Scientist: The target is a DUF559 domain-containing protein from Alphaproteobacteria.

Target sequence: MSRSDRAAARNVAVLRARALRRTPSLPEGLLWQVLRTRPGDLKFRFQHPFERCTVDFYCPAARMVVEVDGDSHTMGSNPQRDAARDRWLATKGLHVLRFDAADVLRDVESVLRAILLAARR

Starting antibody Fv: VH: EVQLQQSGPGLVKPSQTLSLTCAISGDSISTKFSLWNWIRQSPSRGLEWLGRTFYDNGWSNDYAVSVKSRITINPDTSKNQFSLQLNSVTPEDTAVYYCARRMLIKLSDGPSEAEVVWGQGTMVTVSS VL: QAVVTQPASVSGSPGQSITISCTGTSSDVEGLGLVSWYQQHPGKAPKLIIYEVSKRPSGISYRFSGSKSGNTASLTISGLQAEDEANYYCSSFSFRFSFGGGTKVTVL

Computed backbone of the complex, before any changes:
């Protein structure tokens, strides 16, 4: 496969990811408003595509994925699907942090602090 | 182009309920990511956030701890308005009251959306 | 109730530059989120003049600029004019929408 073929394939993947992006939930949007400012000099990417999944937030420098889970009181969870996804991400050398939507709404500053502390390790 | 127009009485007797209304034009009260706030201002306390209502898969309210026992904020989608009710007022509740729309999340890079739009303010005096 | 602290007053002569500080109460979180600045003349509603630390809404004079270093945000007014005499409030980003105590700017 030529170099130009690989570049074209990456461009198609980027365009497809943009077309598949969904409107964020309010907790995801709230967290993104903070993370997009590059806190701690860290760059985060919103709704970042990997081969088998799209994650809420990705920090390449910290090799870290951040996920906002729905309110467990009002929405069902799928722990087996989440665990399989986390295992796959771990095979890529990525750490996954998960936060409840309610915690993000209650205190986004504490969530940010936890993210920054985890990124330093 | 979002505009907020306030209405309500400027004089309220102690122990009664303060009631104000904020009418919205140029946008829907149900717009996702819009937070519809009440804020008051007095010389002694400056700008003080009281609470808000917002729509995110249903209506939710959030109130400041200092007034949580006395405050109600209600959306009215049919009139595109939201209201403030503050019960059991005292002279310490005398202030200029503002409604404000806060756009929490920008979905585009457009420069035209203001982060916050304020109503004109309503002076409310609590006195016998 | 304010999460941030401002000086009570600042003064300057016409044509000078002045700076108003806004310092977060938590020093261990870089850039306590996004900072906004509001100008308020007597009898009027607050007016947004700076958002996201340094951005100006349409119609706001370039004489107003914002910056942040560490846990302190700053509003600078260059070419000070009589109409700049007002109260100025900073607000750090939070879900609950909080304000500093305000700074009265006097033009001498």
């Amino acid at each position: 496969m030529s170099r130009s073929d690989r570049a074209a394939a990456r461009n198609v993947a980027v365009l497809r990811a943009r077309a598949l992006r969904r409107t964020p939930s309010l907790p995801e949007g709230l967290l993104w408003q903070v993370l997009r400012t590059r806190p701690g000099d860290l760059k985060f990417r919103f709704q970042h595509p990997f081969e088998r999944c799209t994650v809420d937030f990705y920090c390449p420098a910290a090799r870290m994925v951040v996920e906002v889970d729905g309110d467990s009181h009002t929405m069902g969870s799928n722990p087996q699907r989440d665990a399989a996804r986390d295992r796959w991400l771990a095979t890529k050398g990525l750490h996954v942090l998960r936060f409840d939507a309610a915690d993000v709404l209650r205190d986004v500053e504490s969530v940010l602090r936890a993210i920054l502390l985890a990124a330093r390790r | 182009e979002v505009q907020l127009q306030q209405s309500g009485p400027g004089l309220v007797k102690p122990s009664q309920t303060l009631s104000l209304t904020c009418a919205i034009s140029g946008d829907s009260i149900s717009t996702k990511f819009s937070l519809w706030n009440w804020i008051r201002q007095s010389p002694s306390r400056g700008l003080e956030w009281l609470g808000r209502t917002f729509y995110d898969n249903g209506w939710s309210n959030d109130y400041a701890v200092s007034v949580k026992s006395r405050i109600t904020i209600n959306p009215d989608t049919s009139k595109n308005q939201f209201s403030l009710q503050l019960n059991s007022v005292t002279p310490e509740d005398t202030a200029v009251y503002y409604c404000a729309r806060r756009m929490l999340i920008k979905l585009s890079d457009g420069p035209s959306e203001a982060e916050v739009v304020w109503g004109q303010g309503t002076m409310v005096t609590v006195s016998s | 109730q304010a999460v941030v602290t401002q000086p009570a007053s600042v003064s300057g002569s016409p044509g000078q530059s002045i700076t108003i500080s806004c310092t977060g109460t938590s020093s261990d979180v870089e850039g306590l989120g996004l900072v906004s600045w509001y100008q308020q003349h007597p009898g009027k509603a607050p007016k947004l003049i700076i958002y996201e630390v340094s951005k100006r809404p349409s119609g706001i004079s370039y004489r107003f600029s914002g910056s942040k270093s560490g846990n302190t945000a700053s509003l600078t007014i260059s070419g000070l004019q009589a109409e700049d005499e007002a109260n100025y409030y900073c607000s750090s980003f939070s879900f609950r929408f909080s304000f500093g105590g305000g700074t009265k700017v006097t033009v001498l």

All structures and binding outcomes here are computational predictions, and none has been measured.

Numbering each chain sequentially, what does light-chain leucine 34 to tyrosine do?

Colleague: Predicted affinity is lower. Neither version has a reliable pose, so no contact explains this CDR-L1 result.

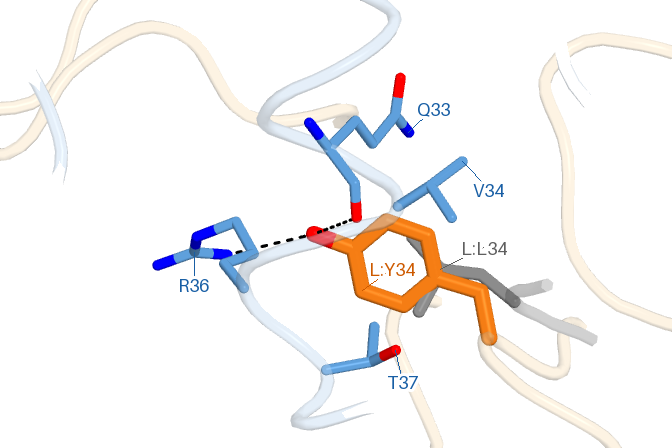
Light-chain leucine 34 to tyrosine near target Gln33 and Thr37, with the old side chain gray, the new orange and the target blue. The close-ups each come from a single predicted structure, whose polar contacts are dashed; the text goes by what most predictions agree on, which may be fewer bonds.

Scientist: And heavy-chain lysine 32 to glutamate with light-chain phenylalanine 95 to serine?

Colleague: The modelled interaction gets weaker. CDR-H1 has a charge reversed and CDR-L3 loses a ring, but the placement remains uncertain.

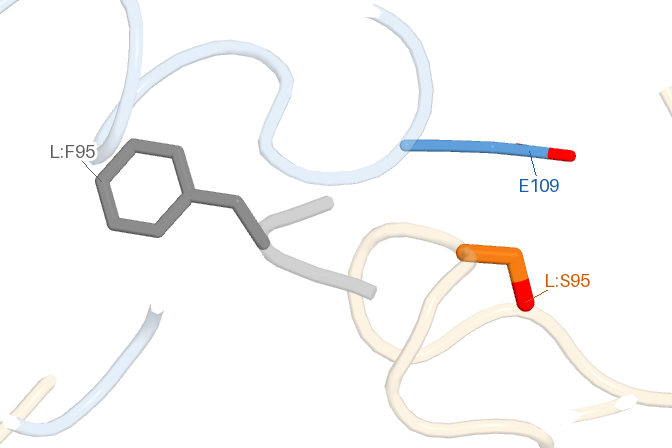
Light-chain phenylalanine 95 to serine near target Glu109, with the old binder overlaid on the new pose.

Scientist: Heavy-chain phenylalanine 33 to histidine, plus light-chain glutamate 52 to leucine?

Colleague: That pair is predicted to weaken binding, again with no dependable contacts to interpret.

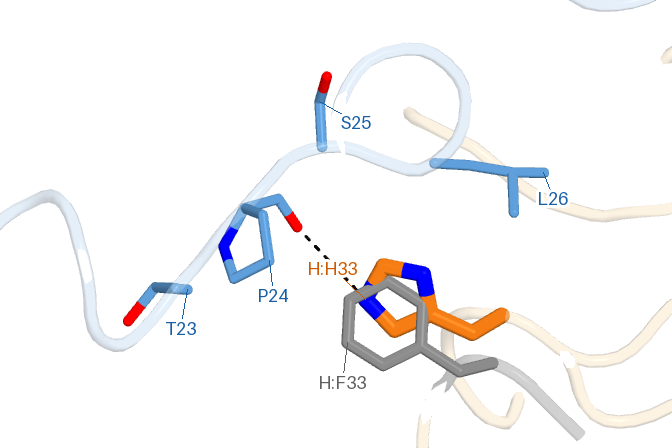
Heavy-chain phenylalanine 33 to histidine beside target Thr23 through Leu26.

Scientist: What about heavy-chain leucine 104 to phenylalanine with light-chain leucine 34 to arginine?

Colleague: Predicted affinity drops. Without a settled pose, I can't separate added bulk in CDR-H3 from added charge in CDR-L1.

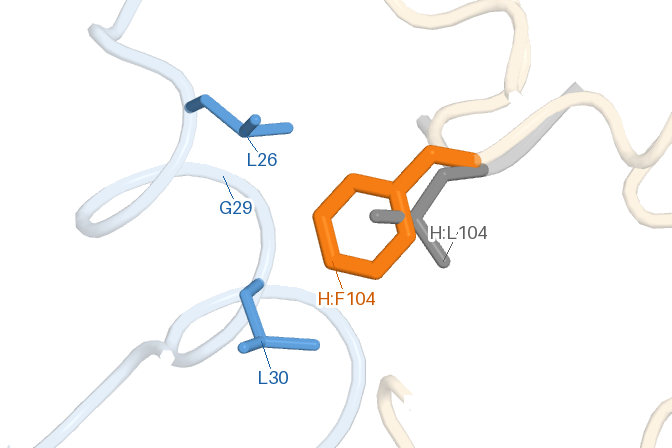
Heavy-chain leucine 104 to phenylalanine near target Leu26, Gly29 and Leu30.

Scientist: Heavy-chain phenylalanine 33 to proline?

Colleague: The modelled interaction weakens. Proline restricts the backbone, but the docking is too uncertain to blame that.

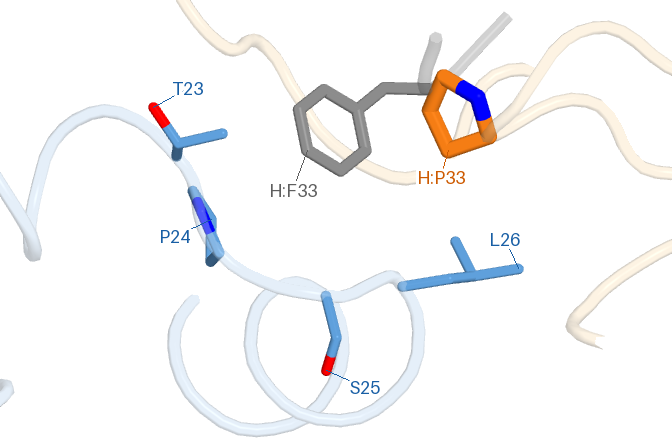
Heavy-chain phenylalanine 33 to proline beside target Thr23 through Leu26.

Scientist: And the same phenylalanine 33 to arginine?

Colleague: Predicted affinity is lower, still without a trustworthy pose. The starting design remains the incumbent.

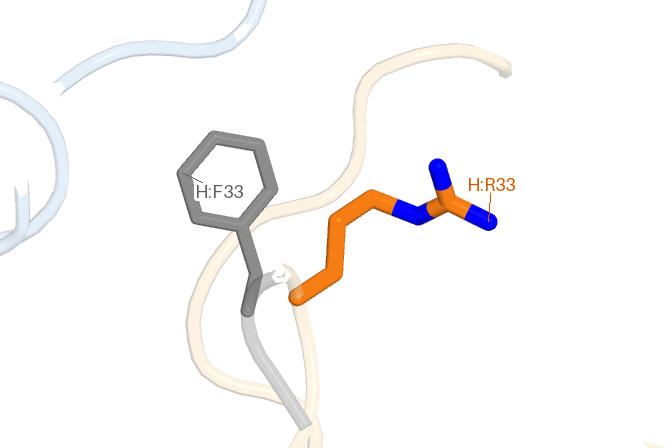
Heavy-chain phenylalanine 33 to arginine, with the old binder overlaid and no target residue close enough to draw.

Scientist: What happens with heavy-chain lysine 106 to valine?

Colleague: It is predicted to strengthen binding, and becomes the incumbent. A credible pose now appears, with Val106 in CDR-H3 resting against target Pro24 and Gly29. A proline ring and a glycine offer no charge to pair with, so a compact nonpolar side chain probably suits them better than lysine.

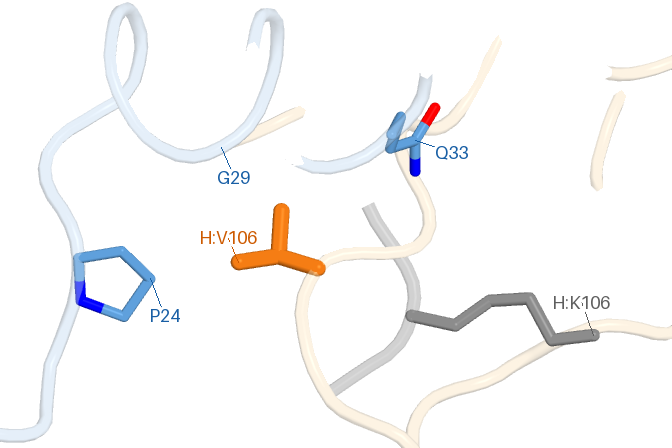
Heavy-chain lysine 106 to valine near target Pro24, Gly29 and Gln33.

Scientist: On that background, what does light-chain leucine 34 to tyrosine do?

Colleague: The modelled interaction gets much weaker. Leu34 sits against target Gln33 and Thr37, whereas with tyrosine the pose becomes unreliable. The rigid ring may be too bulky for this helix surface.

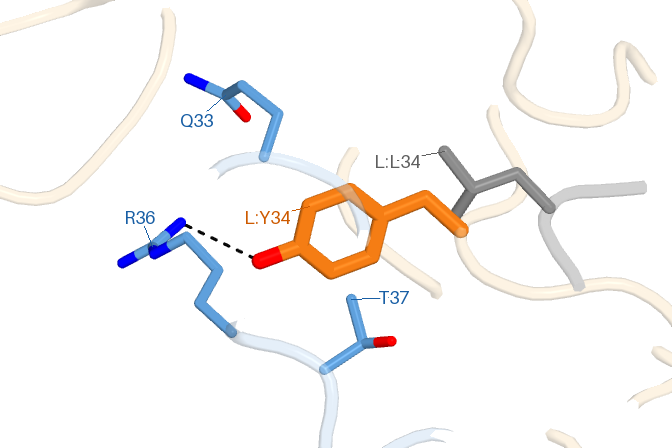
Light-chain leucine 34 to tyrosine near target Gln33, Arg36 and Thr37.

Scientist: Next door, light-chain glycine 33 to asparagine?

Colleague: Predicted affinity is higher, and the edit stays. Glycine only grazes target Thr37, while Asn33 packs against it. A small polar side chain plausibly fills a gap beside that polar threonine.

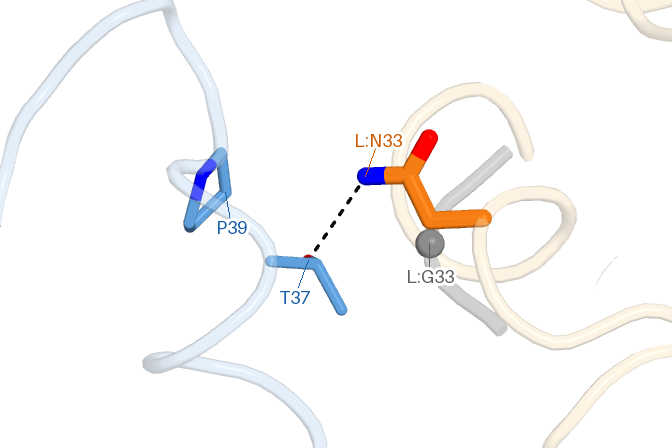
Light-chain glycine 33 to asparagine near target Thr37 and Pro39.

Scientist: Heavy-chain valine 106 to lysine, together with light-chain serine 94 to alanine?

Colleague: They are predicted to weaken binding, so both are dropped. Lys106 loses valine's hold on target Pro24 and Gly29, although heavy-chain Ile105 picks up Gly29. Light-chain position 94 just brushes target Glu109 either way. Given the earlier single edit at 106, lysine is the likelier cause.

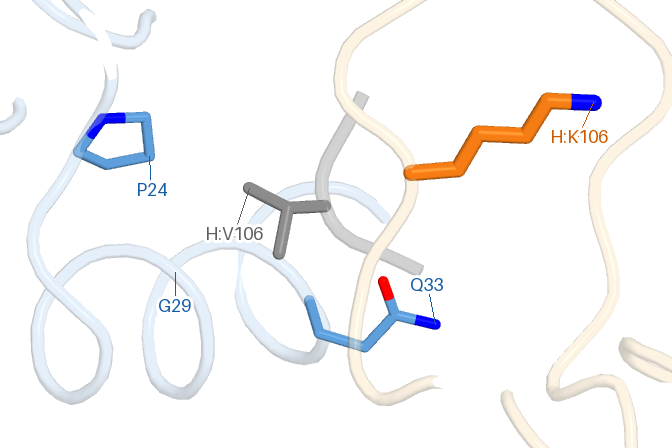
Heavy-chain valine 106 to lysine near target Pro24, Gly29 and Gln33.

Scientist: How about heavy-chain phenylalanine 33 to tyrosine and leucine 104 to valine?

Colleague: The modelled interaction gets stronger, giving a new incumbent. Phe33 lies against target Thr23, Pro24 and Leu26. Tyr33 keeps the last two and adds a hydrogen bond to the Pro24 backbone. Position 104 moves from target Leu30 and Gln33 to Leu26, Gly29 and Leu30, a nonpolar patch that seems well matched to valine.

Elsewhere on the heavy chain, Phe54 gains target Leu105, and Asp56 loses a hydrogen bond to the target's Leu26 backbone. Neither edit can take the credit alone.

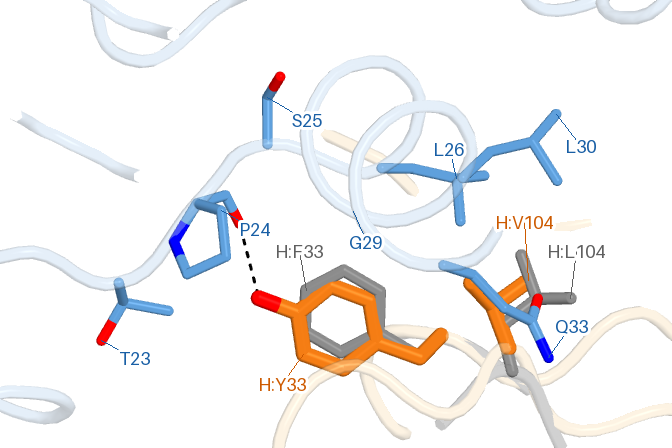
Heavy-chain phenylalanine 33 to tyrosine and leucine 104 to valine near target Pro24, Leu26 and Leu30, with the old binder overlaid.

Scientist: Then heavy-chain tyrosine 33 to arginine?

Colleague: Predicted affinity falls, so tyrosine stays. The pose shifts, and arginine only skims target Thr23, Pro24 and Leu26. Both this position and heavy-chain Lys32 lose their hydrogen bonds to the Pro24 backbone. Tyrosine's ring probably seats the loop in a way a flexible, charged chain cannot.

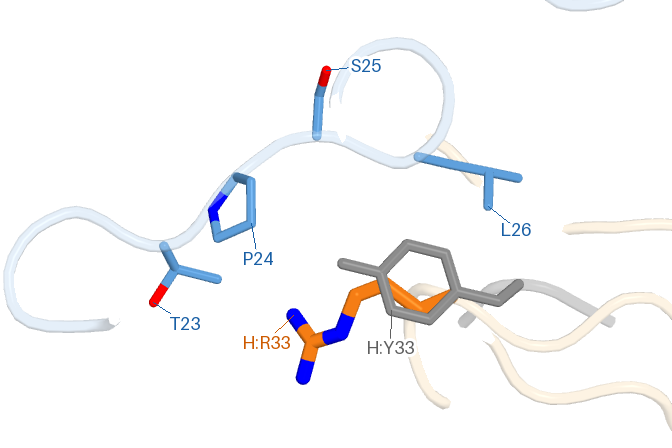
Heavy-chain tyrosine 33 to arginine beside target Thr23 through Leu26.

Scientist: What of heavy-chain aspartate 56 to tyrosine with light-chain serine 94 to valine?

Colleague: The pair is predicted to strengthen binding and is carried forward. In CDR-H2, Asp56 touches only target Leu26. Tyr56 also reaches Pro27, Ala101 and Leu105, and hydrogen-bonds to the Gly70 backbone. That looks like a natural site for tyrosine, with a hydrophobic surface and a polar group at its edge. Light-chain Val94 meets target Gln33, where serine has no lasting contact, so both edits may contribute.

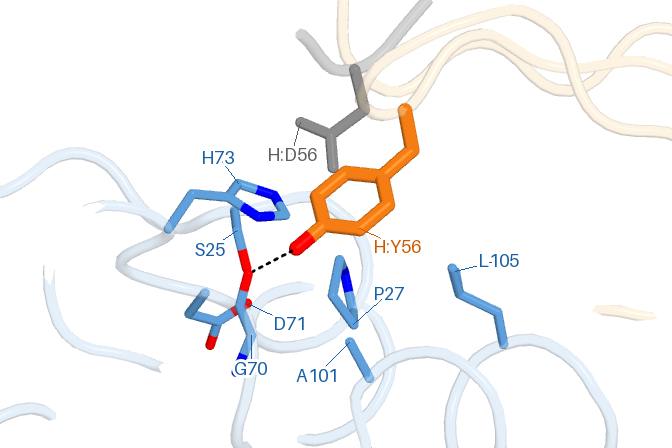
Heavy-chain aspartate 56 to tyrosine near target Pro27, Gly70, Ala101 and Leu105.

Scientist: Heavy-chain isoleucine 105 to leucine, plus light-chain glycine 31 to leucine?

Colleague: Predicted affinity is about the same, and the incumbent stands. Heavy-chain 105 goes from grazing target Gln33 and Arg36 to grazing just Gln33. Unlike glycine, light-chain Leu31 engages the target, packing on Leu116 and forming a backbone-to-backbone hydrogen bond with Gly40.

Nearby, light-chain Leu32 gains target Leu112, and Asn33 bonds to the Thr37 backbone. But light-chain Glu30 loses target Pro39 and Leu116, and Leu34 loses Gln33. The loop appears to trade one set of contacts for another.

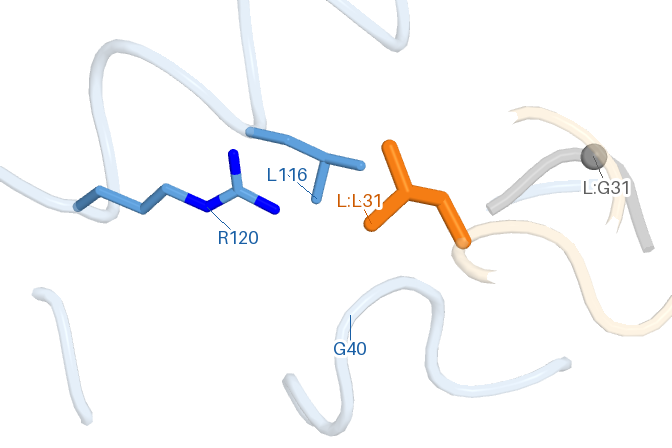
Light-chain glycine 31 to leucine near target Gly40, Leu116 and Arg120, with the old binder overlaid.

Scientist: And heavy-chain tyrosine 56 to lysine with light-chain leucine 34 to methionine?

Colleague: The modelled interaction gets far weaker, and neither is kept. Lys56 retains target Pro27 and Leu105 and forms a salt bridge with Asp71, but gives up Leu26, Ala101 and the Gly70 hydrogen bond. Met34 keeps target Gln33 and Thr37 but loses Val34, and light-chain Glu30 loses target Pro39.

Gains elsewhere, including a hydrogen bond from heavy-chain Ser112 to target Arg36, don't compensate. Close packing may matter more here than extra polar links, though the two edits can't be separated.

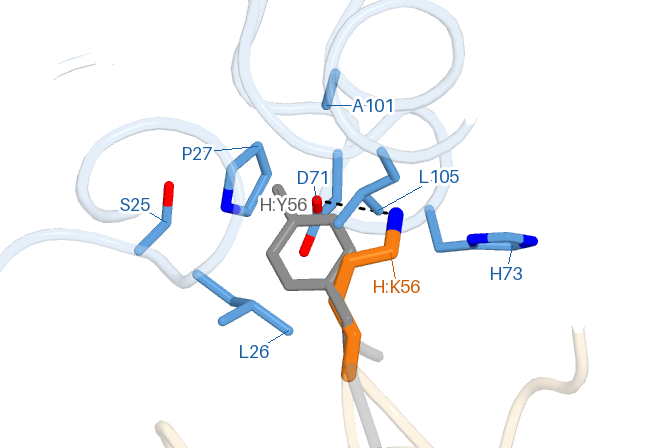
Heavy-chain tyrosine 56 to lysine near target Pro27, Asp71 and Leu105.

Scientist: What about heavy-chain tyrosine 33 to threonine and valine 106 to leucine?

Colleague: Predicted affinity is lower. Thr33 has only a faint contact with target Leu26, losing tyrosine's packing and hydrogen bond at Pro24. Leu106 keeps Gly29 but also loses Pro24, as does heavy-chain Lys32. Either edit could be responsible for loosening the grip on that proline.

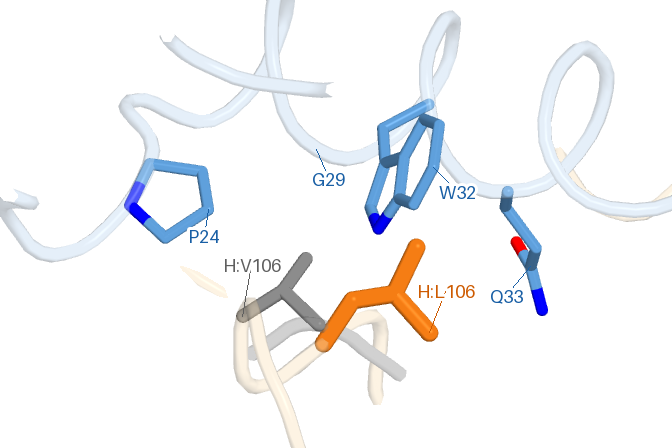
Heavy-chain valine 106 to leucine near target Pro24, Gly29, Trp32 and Gln33.

Scientist: So which design is best overall?

Colleague: The incumbent, with heavy-chain Tyr33, Tyr56, Val104 and Val106 and light-chain Asn33 and Val94. Its predicted affinity is far higher than the start's, though the interface is modelled with only moderate confidence.

Final sequences: VH: EVQLQQSGPGLVKPSQTLSLTCAISGDSISTKYSLWNWIRQSPSRGLEWLGRTFYYNGWSNDYAVSVKSRITINPDTSKNQFSLQLNSVTPEDTAVYYCARRMVIVLSDGPSEAEVVWGQGTMVTVSS VL: QAVVTQPASVSGSPGQSITISCTGTSSDVEGLNLVSWYQQHPGKAPKLIIYEVSKRPSGISYRFSGSKSGNTASLTISGLQAEDEANYYCSSFVFRFSFGGGTKVTVL

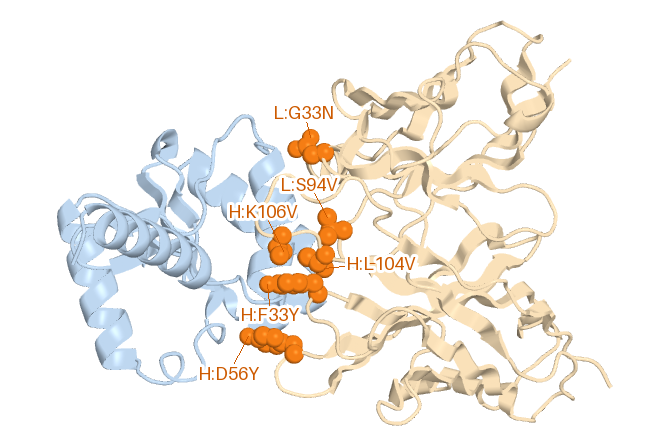
The final complex, with the target pale blue, the binder pale orange and side chains that differ from the start as orange spheres.

Scientist: What does this target want from a binder?

Colleague: The predictions favor covering the largely nonpolar stretch from target Pro24 to Leu30, along with Ala101 and Leu105. On the heavy chain, that means compact valines at 104 and 106, and tyrosines at 33 and 56 that combine packing with hydrogen bonds to the target backbone. The support is most direct for Val106 and Tyr33, which feature in single-edit comparisons.

On the light chain, they favor Asn33, Leu34 and Val94 against the helix bearing target Gln33 and Thr37. Unchanged light-chain residues complete the interface: Glu30 reaches target Pro39, Gly40, Leu112 and Leu116, Glu52 pairs with Arg36, and Phe95 covers Leu30 and Leu105.

They disfavor lysine at heavy-chain 106, arginine at heavy-chain 33 and tyrosine at light-chain 34. More tentatively, they argue against giving up the ring at heavy-chain 56 for a salt bridge, or adding contacts that merely displace existing ones.